Designing a minibinder for an Adhaeribacter STAS domain

The target is a STAS domain-containing protein from Adhaeribacter, and the sequence used may be just one domain of it. The site is a mostly helical surface where nonpolar side chains lie among charged and polar ones.

Target sequence: MEINTYLKQDHYLISISGDIDSDKLIYLNNNLDKCLEVSTPAILIDCNHLTHVCVAGLRSLLRYQKLFQNQNKVIVLFGLQPKLEAVFFETGLDRFISLASSYNQALNLIRRN

Starting binder, 75 residues: MREFFRELFRRLPVETLIRLSDFFLSALMRAKESGDDSEEGRELGRFLKSMFIMASEVLEEHGVDDIEAFERFAA

Backbone model:
């Protein structure tokens, strides 16, 4: 699993590649802790190369979403592969975590008038 | 009966409600992996999803003080 980060003017972009397994949770959480520290009003997570997320990883994403909400930050996941996107809809996680089909759609969500 | 379960969840300690939410999500994931497409399997899936959503909505109602409890369980 690789995580690459990019600081933009109005958002912090995180690209996650590979599998989020239980042994990767500390690495994932350390990077999400950095998102709590950045001053941008939005966090965008690029999931185009994310292939699998274990249950504990899904729980971690949900818990960090609540922490970001407490900071009035918007978080958007974009580019989920169909199999993983179905997991979000089937569990109801999509009701708590904003999803977009692409980076441009995610940008549209954070750039309201 | 949705209001009955919401009131039940609102009375639970936050730690207990977090563990229930984790259980419902884990049970949903196990059910998805089993491939059970029977009517009983689909009904169970709908019930577990409803319980997971409801537990998560009640957790959101608890606000900032309960977010610290989330942090303790994320370690």
């Amino acid at each position: 699993m690789e995580i690459n980060t990019y600081l933009k003017q109005d958002h912090y972009l995180i690209s996650i590649s590979g599998d989020i397994d239980s042994d990767k949770l500390i690495y994932l959480n350390n990077n999400l802790d950095k998102c709590l520290e950045v001053s941008t009003p939005a966090i965008l997570i690029d999931c185009n190369h994310l292939t699998h997320v274990c249950v504990a990883g899904l729980r971690s994403l949900l818990r960090y979403q609540k922490l970001f909400q407490n900071q009035n930050k918007v978080i958007v996941l974009f580019g989920l592969q169909p199999k993983l996107e179905a997991v979000f809809f089937e569990t109801g996680l999509d009701r708590f975590i904003s999803l977009a089909s692409s980076y441009n759609q995610a940008l549209n969500l954070i750039r309201r008038n | 009966m949705r209001e009955f379960f919401r009131e039940l969840f609102r009375r639970l300690p936050v730690e207990t409600l977090i563990r229930l939410s984790d259980f419902f999500l884990s049970a949903l994931m196990r059910a998805k992996e089993s491939g059970d497409d029977s009517e009983e399997g689909r009904e169970l899936g709908r019930f577990l999803k409803s319980m997971f959503i409801m537990a998560s909505e009640v957790l959101e109602e608890h606000g900032v003080d309960d977010i610290e409890a989330f942090e303790r369980f994320a370690a």

The binder meets the site with its second, third and fourth helices. Every structure and binding change described here is a computer prediction, not a laboratory observation. Each candidate makes a few swaps in the binder and is compared with the current lead, initially the starting design.

Q: How does S26M+E60I, in helices 2 and 3, fare?

A: The modelled interface deteriorates. I60 keeps the glutamate's contact with target F96 and adds target K66, while position 26 remains peripheral. Binder L25 gains target L58, but binder M29 loses target V87. These mixed changes offer no clear explanation, and the starting design stays.

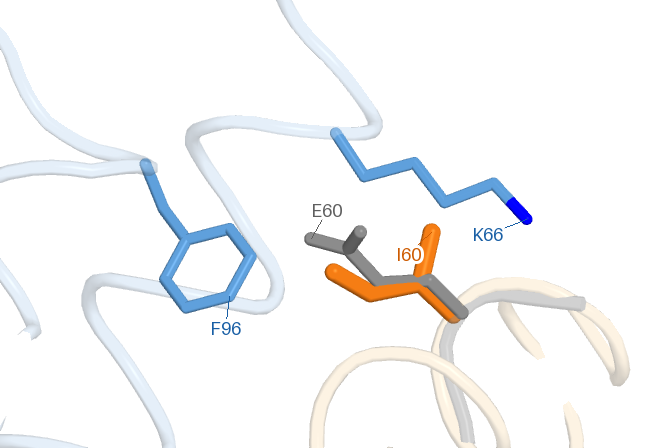
E60I near target K66 and F96, with the old binder laid onto the new pose, the old side chain gray, the new one orange and target residues blue. Throughout, dashed lines are the polar contacts of just the one model drawn; only those that persist from model to model count as bonds in the text.

Q: What happens with D22H+E60F, in the same helices?

A: The modelled interface improves, making this the current lead. H22 still rests against target R59, though without the aspartate's salt bridge. Where E60 reached only target F96, F60 also lies against L62, Q65, K66 and Q69, and forms a backbone hydrogen bond with K66. The ring plausibly covers nonpolar surface that glutamate suits poorly, but neither swap is tested alone.

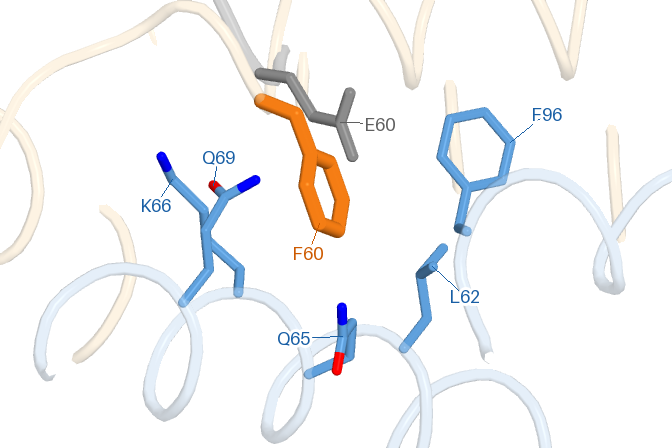
E60F with target L62, Q65, K66, Q69 and F96.

Q: What follows from H22D+F60Y at those positions?

A: This time the modelled interface deteriorates, and H22 and F60 stay. D22 restores the salt bridge to target R59. Y60 keeps target K66 and Q69 but loses L62, Q65 and F96, and binder E57 loses its salt bridge to target R95. The added hydroxyl may seat the ring differently, at a cost the restored charge pair does not cover.

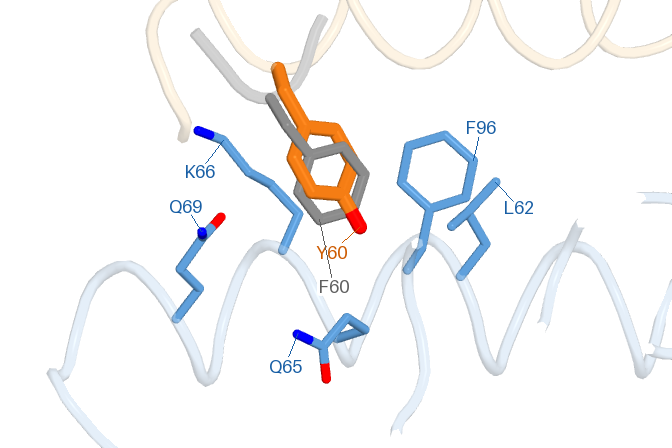
F60Y with target L62, Q65, K66, Q69 and F96.

Q: How does I18L+L28I+F70G, in helices 2 and 4, compare?

A: It improves the modelled interface and becomes the current lead. L18 grazes target R59, where I18 had no steady contact, and I28 meets target T91 as leucine did. G70 gives up the ring's contacts with target R63 and K66, while binder E68 gains a salt bridge to R63. Removing the ring may make room for that pairing, though credit cannot be divided among the swaps.

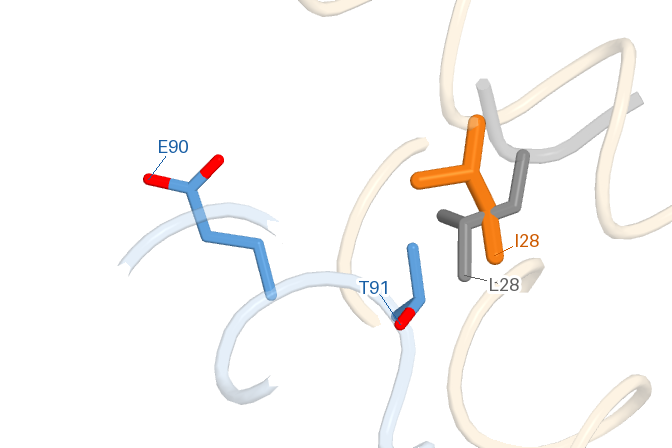
L28I beside target E90 and T91.

Q: What does I53W+I67H, in helices 3 and 4, do?

A: The modelled interface deteriorates sharply, with no trustworthy pose, so the current lead stands. In that lead, I53 lies against target G92 and R95, and I67 against target K66. Tryptophan may be too bulky for a close approach to the glycine, but the more polar histidine could also be responsible.

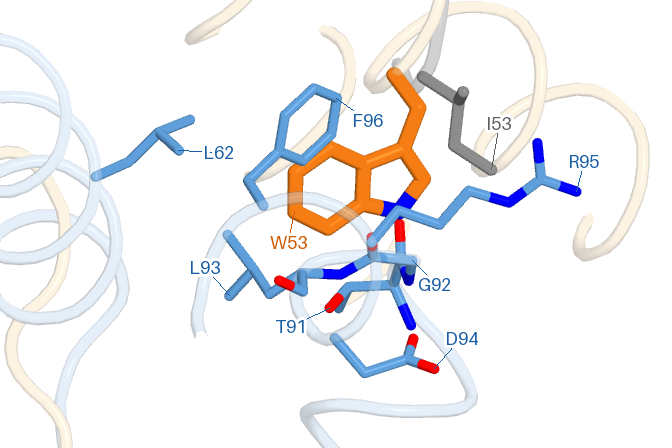
I53W laid onto the earlier design's pose, near target G92, R95 and F96.

Q: What about I53Y+E57R, both in helix 3?

A: The modelled interface deteriorates, and neither swap is kept. Y53 retains target R95 and adds F96 but leaves G92. R57 touches target F96 as glutamate did, and binder K49 loses target E90. The larger ring may fit poorly beside the glycine, and arginine brings positive charge to the neighborhood of target R95.

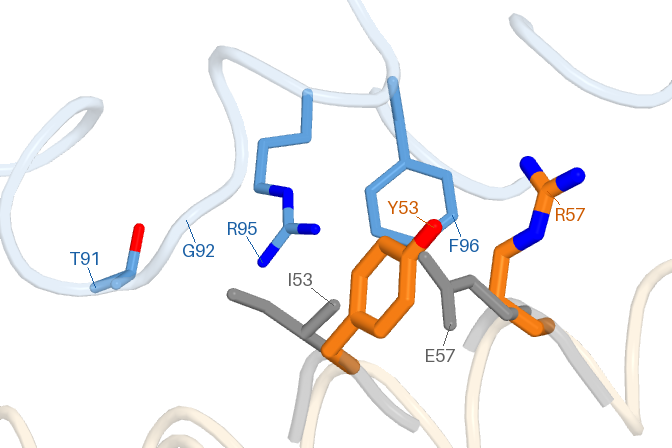
I53Y+E57R with target T91, G92, R95 and F96.

Q: How does I53R+E57M+E71D, in helices 3 and 4, turn out?

A: A large deterioration in the modelled interface rules it out, and no reliable pose emerges. The swaps replace I53 against target G92 and R95, E57 against target F96, and E71 against target R63. An arginine at 53 could be repelled by target R95, though the other swaps cloud that inference.

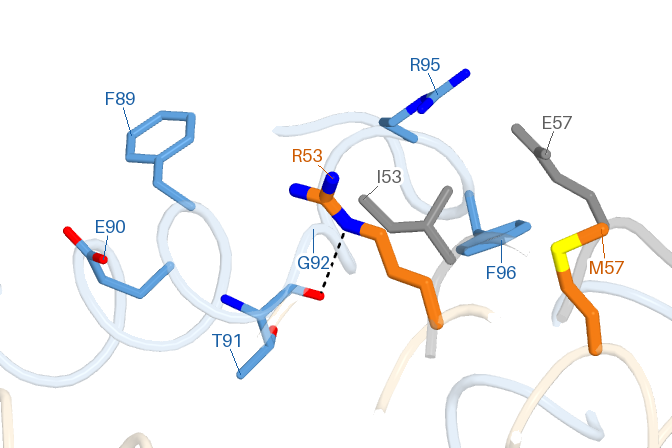
I53R+E57M near target G92, R95 and F96.

Q: What is the effect of G45R+F52M, within helix 3?

A: The modelled interface improves, and both swaps join the current lead. Position 45 has no steady target contact before or after. F52 pressed against target L62 and L93, whereas M52 only brushes them and T91. Binder L25 gains target L58, and binder K49 loses target T91. The contacts do not readily explain the gain; replacing glycine might simply steady the helix.

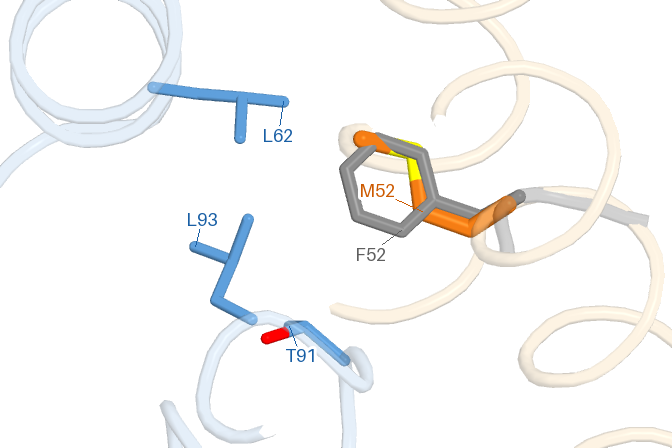
F52M with target L62, T91 and L93.

Q: How does S21G+K49R, in helices 2 and 3, perform?

A: The modelled interface deteriorates, leaving the current lead unchanged. G21 loses serine's faint contact with target R59. R49 preserves lysine's hydrogen bond to the target F89 backbone but trades target E90 for T91. The pose shifts, with binder H22 leaving target R59 and binder L25 leaving target V55 and L58. New contacts at binder positions 29 and 52 apparently do not compensate.

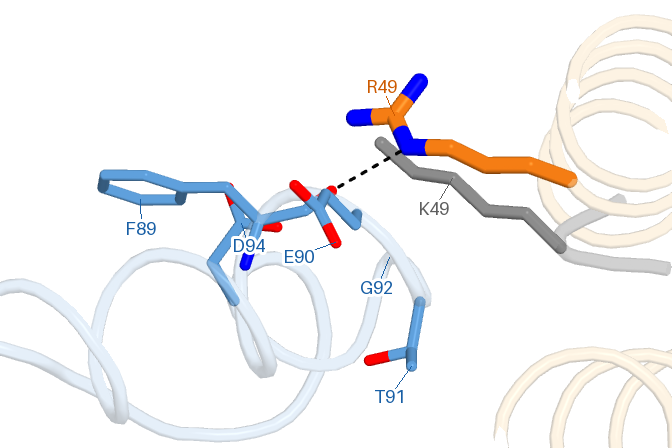
K49R with target F89, E90, T91, G92 and D94.

Q: What comes of I28M+K49L, also in helices 2 and 3?

A: The modelled interface deteriorates greatly, the pose is uncertain, and the candidate is dropped. In the current lead, I28 touches target T91, while K49 lies along target E90 and G92 and bonds to the F89 backbone. Leucine's side chain cannot donate that hydrogen bond, a plausible cause, although M28 may contribute.

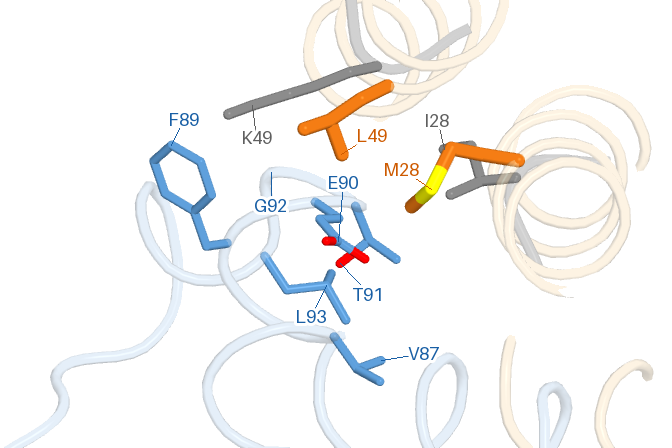
I28M+K49L laid onto the earlier design's pose, near target F89, E90, T91 and G92.

Q: And I28V+K49Q, at the same positions?

A: Again the modelled interface deteriorates steeply, without a dependable pose, so I28 and K49 remain. Valine offers target T91 less bulk. Glutamine can donate hydrogen bonds but is shorter than lysine and uncharged, so reach or charge may matter near target F89 and E90.

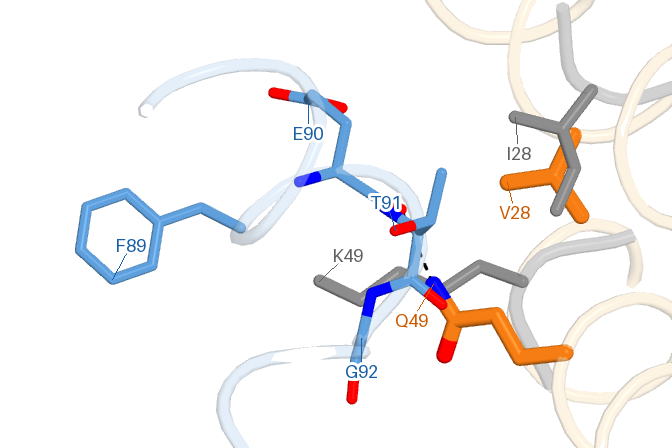
I28V+K49Q near target F89, E90, T91 and G92.

Q: Where does M29Q+E68D, in helices 2 and 4, lead?

A: The modelled interface deteriorates severely and no pose is convincing, so both swaps are discarded. M29 had covered target V55 and V87, nonpolar partners ill suited to glutamine's amide. E68 had touched target L67 and paired with R63, and aspartate keeps the charge with less reach. Either change could matter.

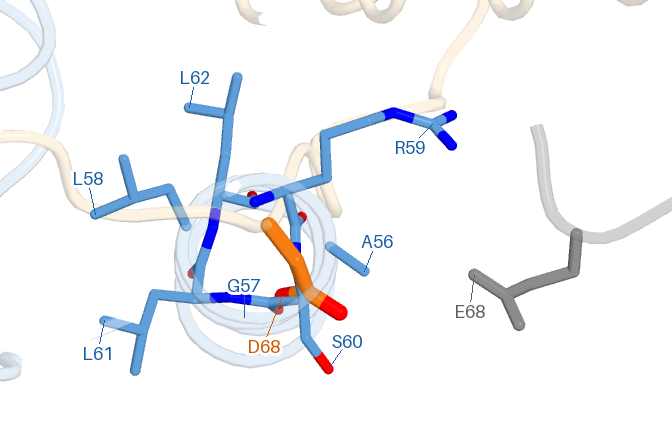
E68D laid onto the earlier design's pose, with target residues A56 through L62.

Q: What does S56W+F60Q, in helix 3, bring?

A: The modelled interface is essentially unchanged, and the current lead is retained. W56 adds target L62 to serine's contact with F96. Q60 gives up the ring's packing, including on those same residues, but hydrogen-bonds to target Q65 and keeps the backbone bond with K66. Tryptophan may take over the nonpolar coverage that phenylalanine provided.

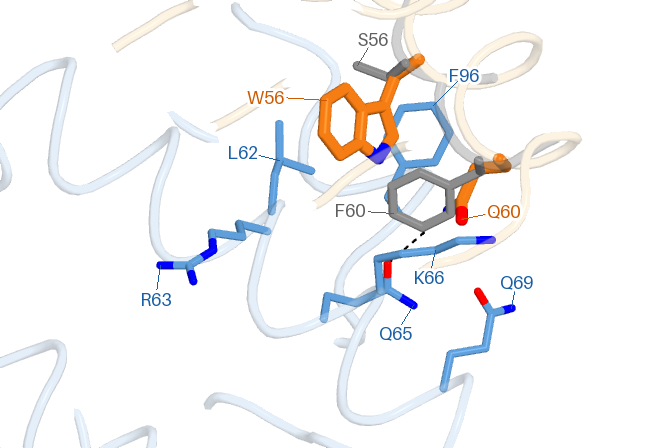
S56W+F60Q with target L62, Q65, K66 and F96.

Q: How does M52H+S56V, in the same helix, fare?

A: The modelled interface improves, and this becomes the current lead. H52 replaces methionine's glancing contacts with a hydrogen bond to the target T91 backbone. V56 touches target L62 as well as the F96 that serine reached. A polar anchor beside added nonpolar contact plausibly outweighs losses elsewhere, such as binder F60 leaving target Q65, though the swaps are not separated.

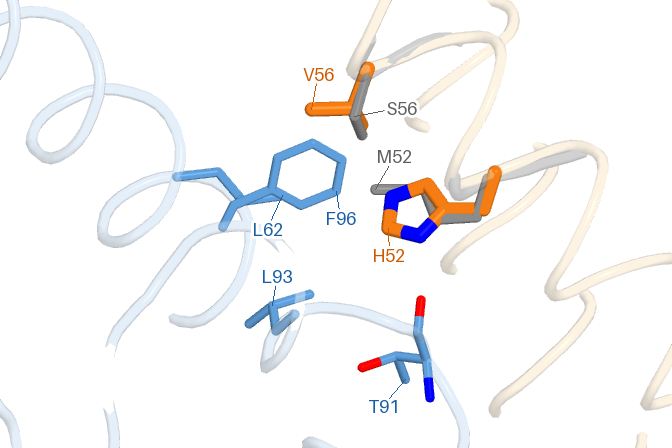
M52H+S56V with target L62, T91, L93 and F96.

Q: What happens with L25F+E68D, in helices 2 and 4?

A: The modelled interface deteriorates, so the candidate is set aside. F25 keeps leucine's contacts with target V55, L58, R59 and T91 and adds L93. D68 still pairs with target R63 but trades target L67 for R59. Binder M29 loses target V55, and binder F60 loses its backbone bond with target K66. The larger ring may disturb the fit elsewhere.

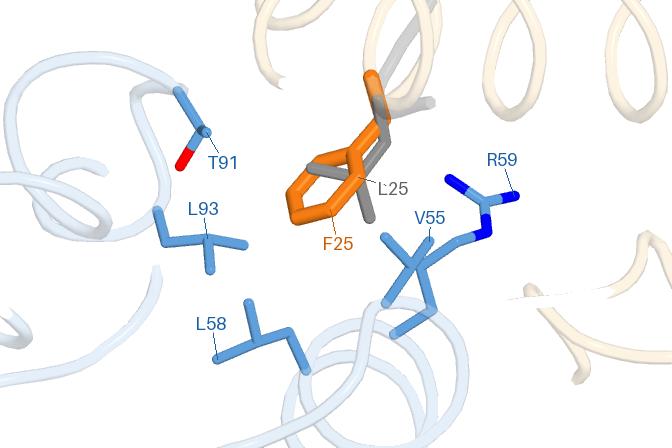
L25F with target V55, L58, R59, T91 and L93.

Q: What if the pairing is L25F+K49R, in helices 2 and 3?

A: Here too the modelled interface deteriorates, and the current lead holds. F25 again adds target L93. R49 keeps lysine's contacts and gains a salt bridge to target D94, but sits near the like charge of target R95. Binder F60's backbone bond with target K66 disappears, as does binder V64's contact with K66. Both losses accompany each F25 candidate, which suggests the ring is involved.

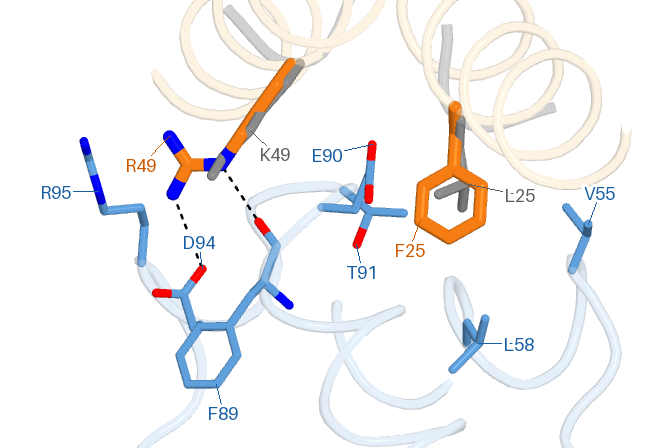
L25F+K49R with target V55, L58, F89, D94 and R95.

Q: How does L25S+I28H+V64S, in helices 2 and 4, compare?

A: The deterioration in the modelled interface is large, no credible pose is found, and the swaps are rejected. L25 had covered target V55, L58, R59 and T91, I28 had met target T91, and V64 had lain along target K66, L67 and N70. Making all of them polar probably removes too much nonpolar packing.

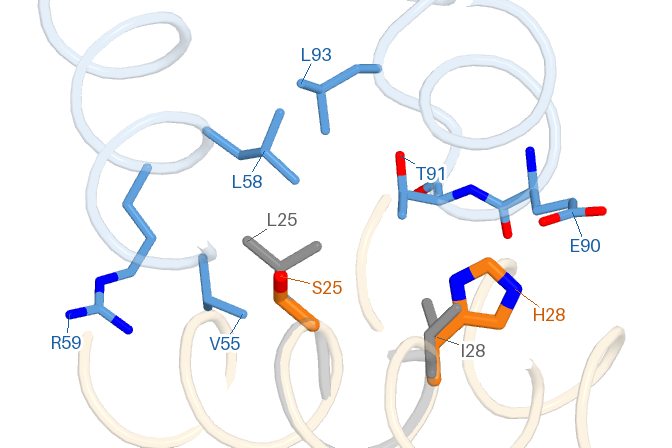
L25S+I28H laid onto the earlier design's pose, near target V55, L58, R59 and T91.

The best design overall carries I18L+D22H+L28I+G45R+F52H+S56V+E60F+F70G. Its modelled interface is greatly improved over the start and is predicted with confidence.

Final binder: MREFFRELFRRLPVETLLRLSHFFLSAIMRAKESGDDSEEGRELRRFLKSMHIMAVEVLFEHGVDDIEAGERFAA

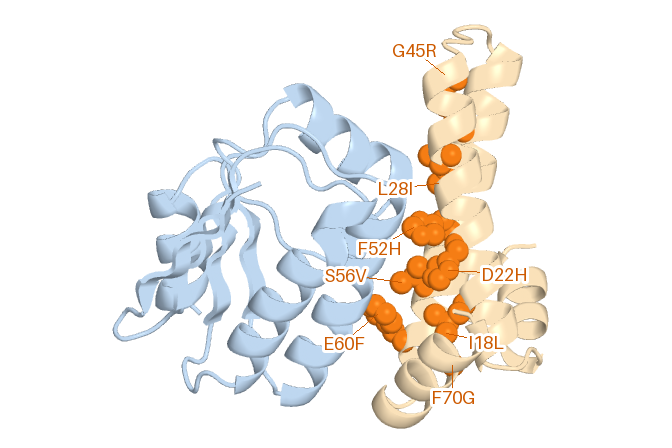
The whole final complex, with the target pale blue, the binder pale orange and side chains that differ from the start as orange spheres.

Because swaps always come in groups, the preferences at single positions are inferences. In binder helix 2, the predictions favor medium-sized nonpolar side chains: L25, I28 and M29 together cover target V55, L58, V87 and T91. Binder H22 rests on target R59 without needing a salt bridge, and binder K32 pairs with target E90.

In helix 3, they favor hydrogen-bond donors facing the target backbone, with K49 reaching target F89 and H52 reaching target T91. Compact I53 suits target G92 and R95, beside binder E57, which pairs with R95. Target L62 and F96 appear to want nonpolar cover, here from binder V56 and F60. In helix 4, binder V64 and I67 lie along target K66, E68 pairs with target R63, and position 70 can do without its ring.

The predictions weigh against candidates that put aromatics or arginine at binder position 53, replace K49, enlarge L25 to phenylalanine, shorten E68, or make positions 25, 28, 29, 64 or 67 polar. An extra contact or salt bridge is not enough if the rest of the modelled fit suffers.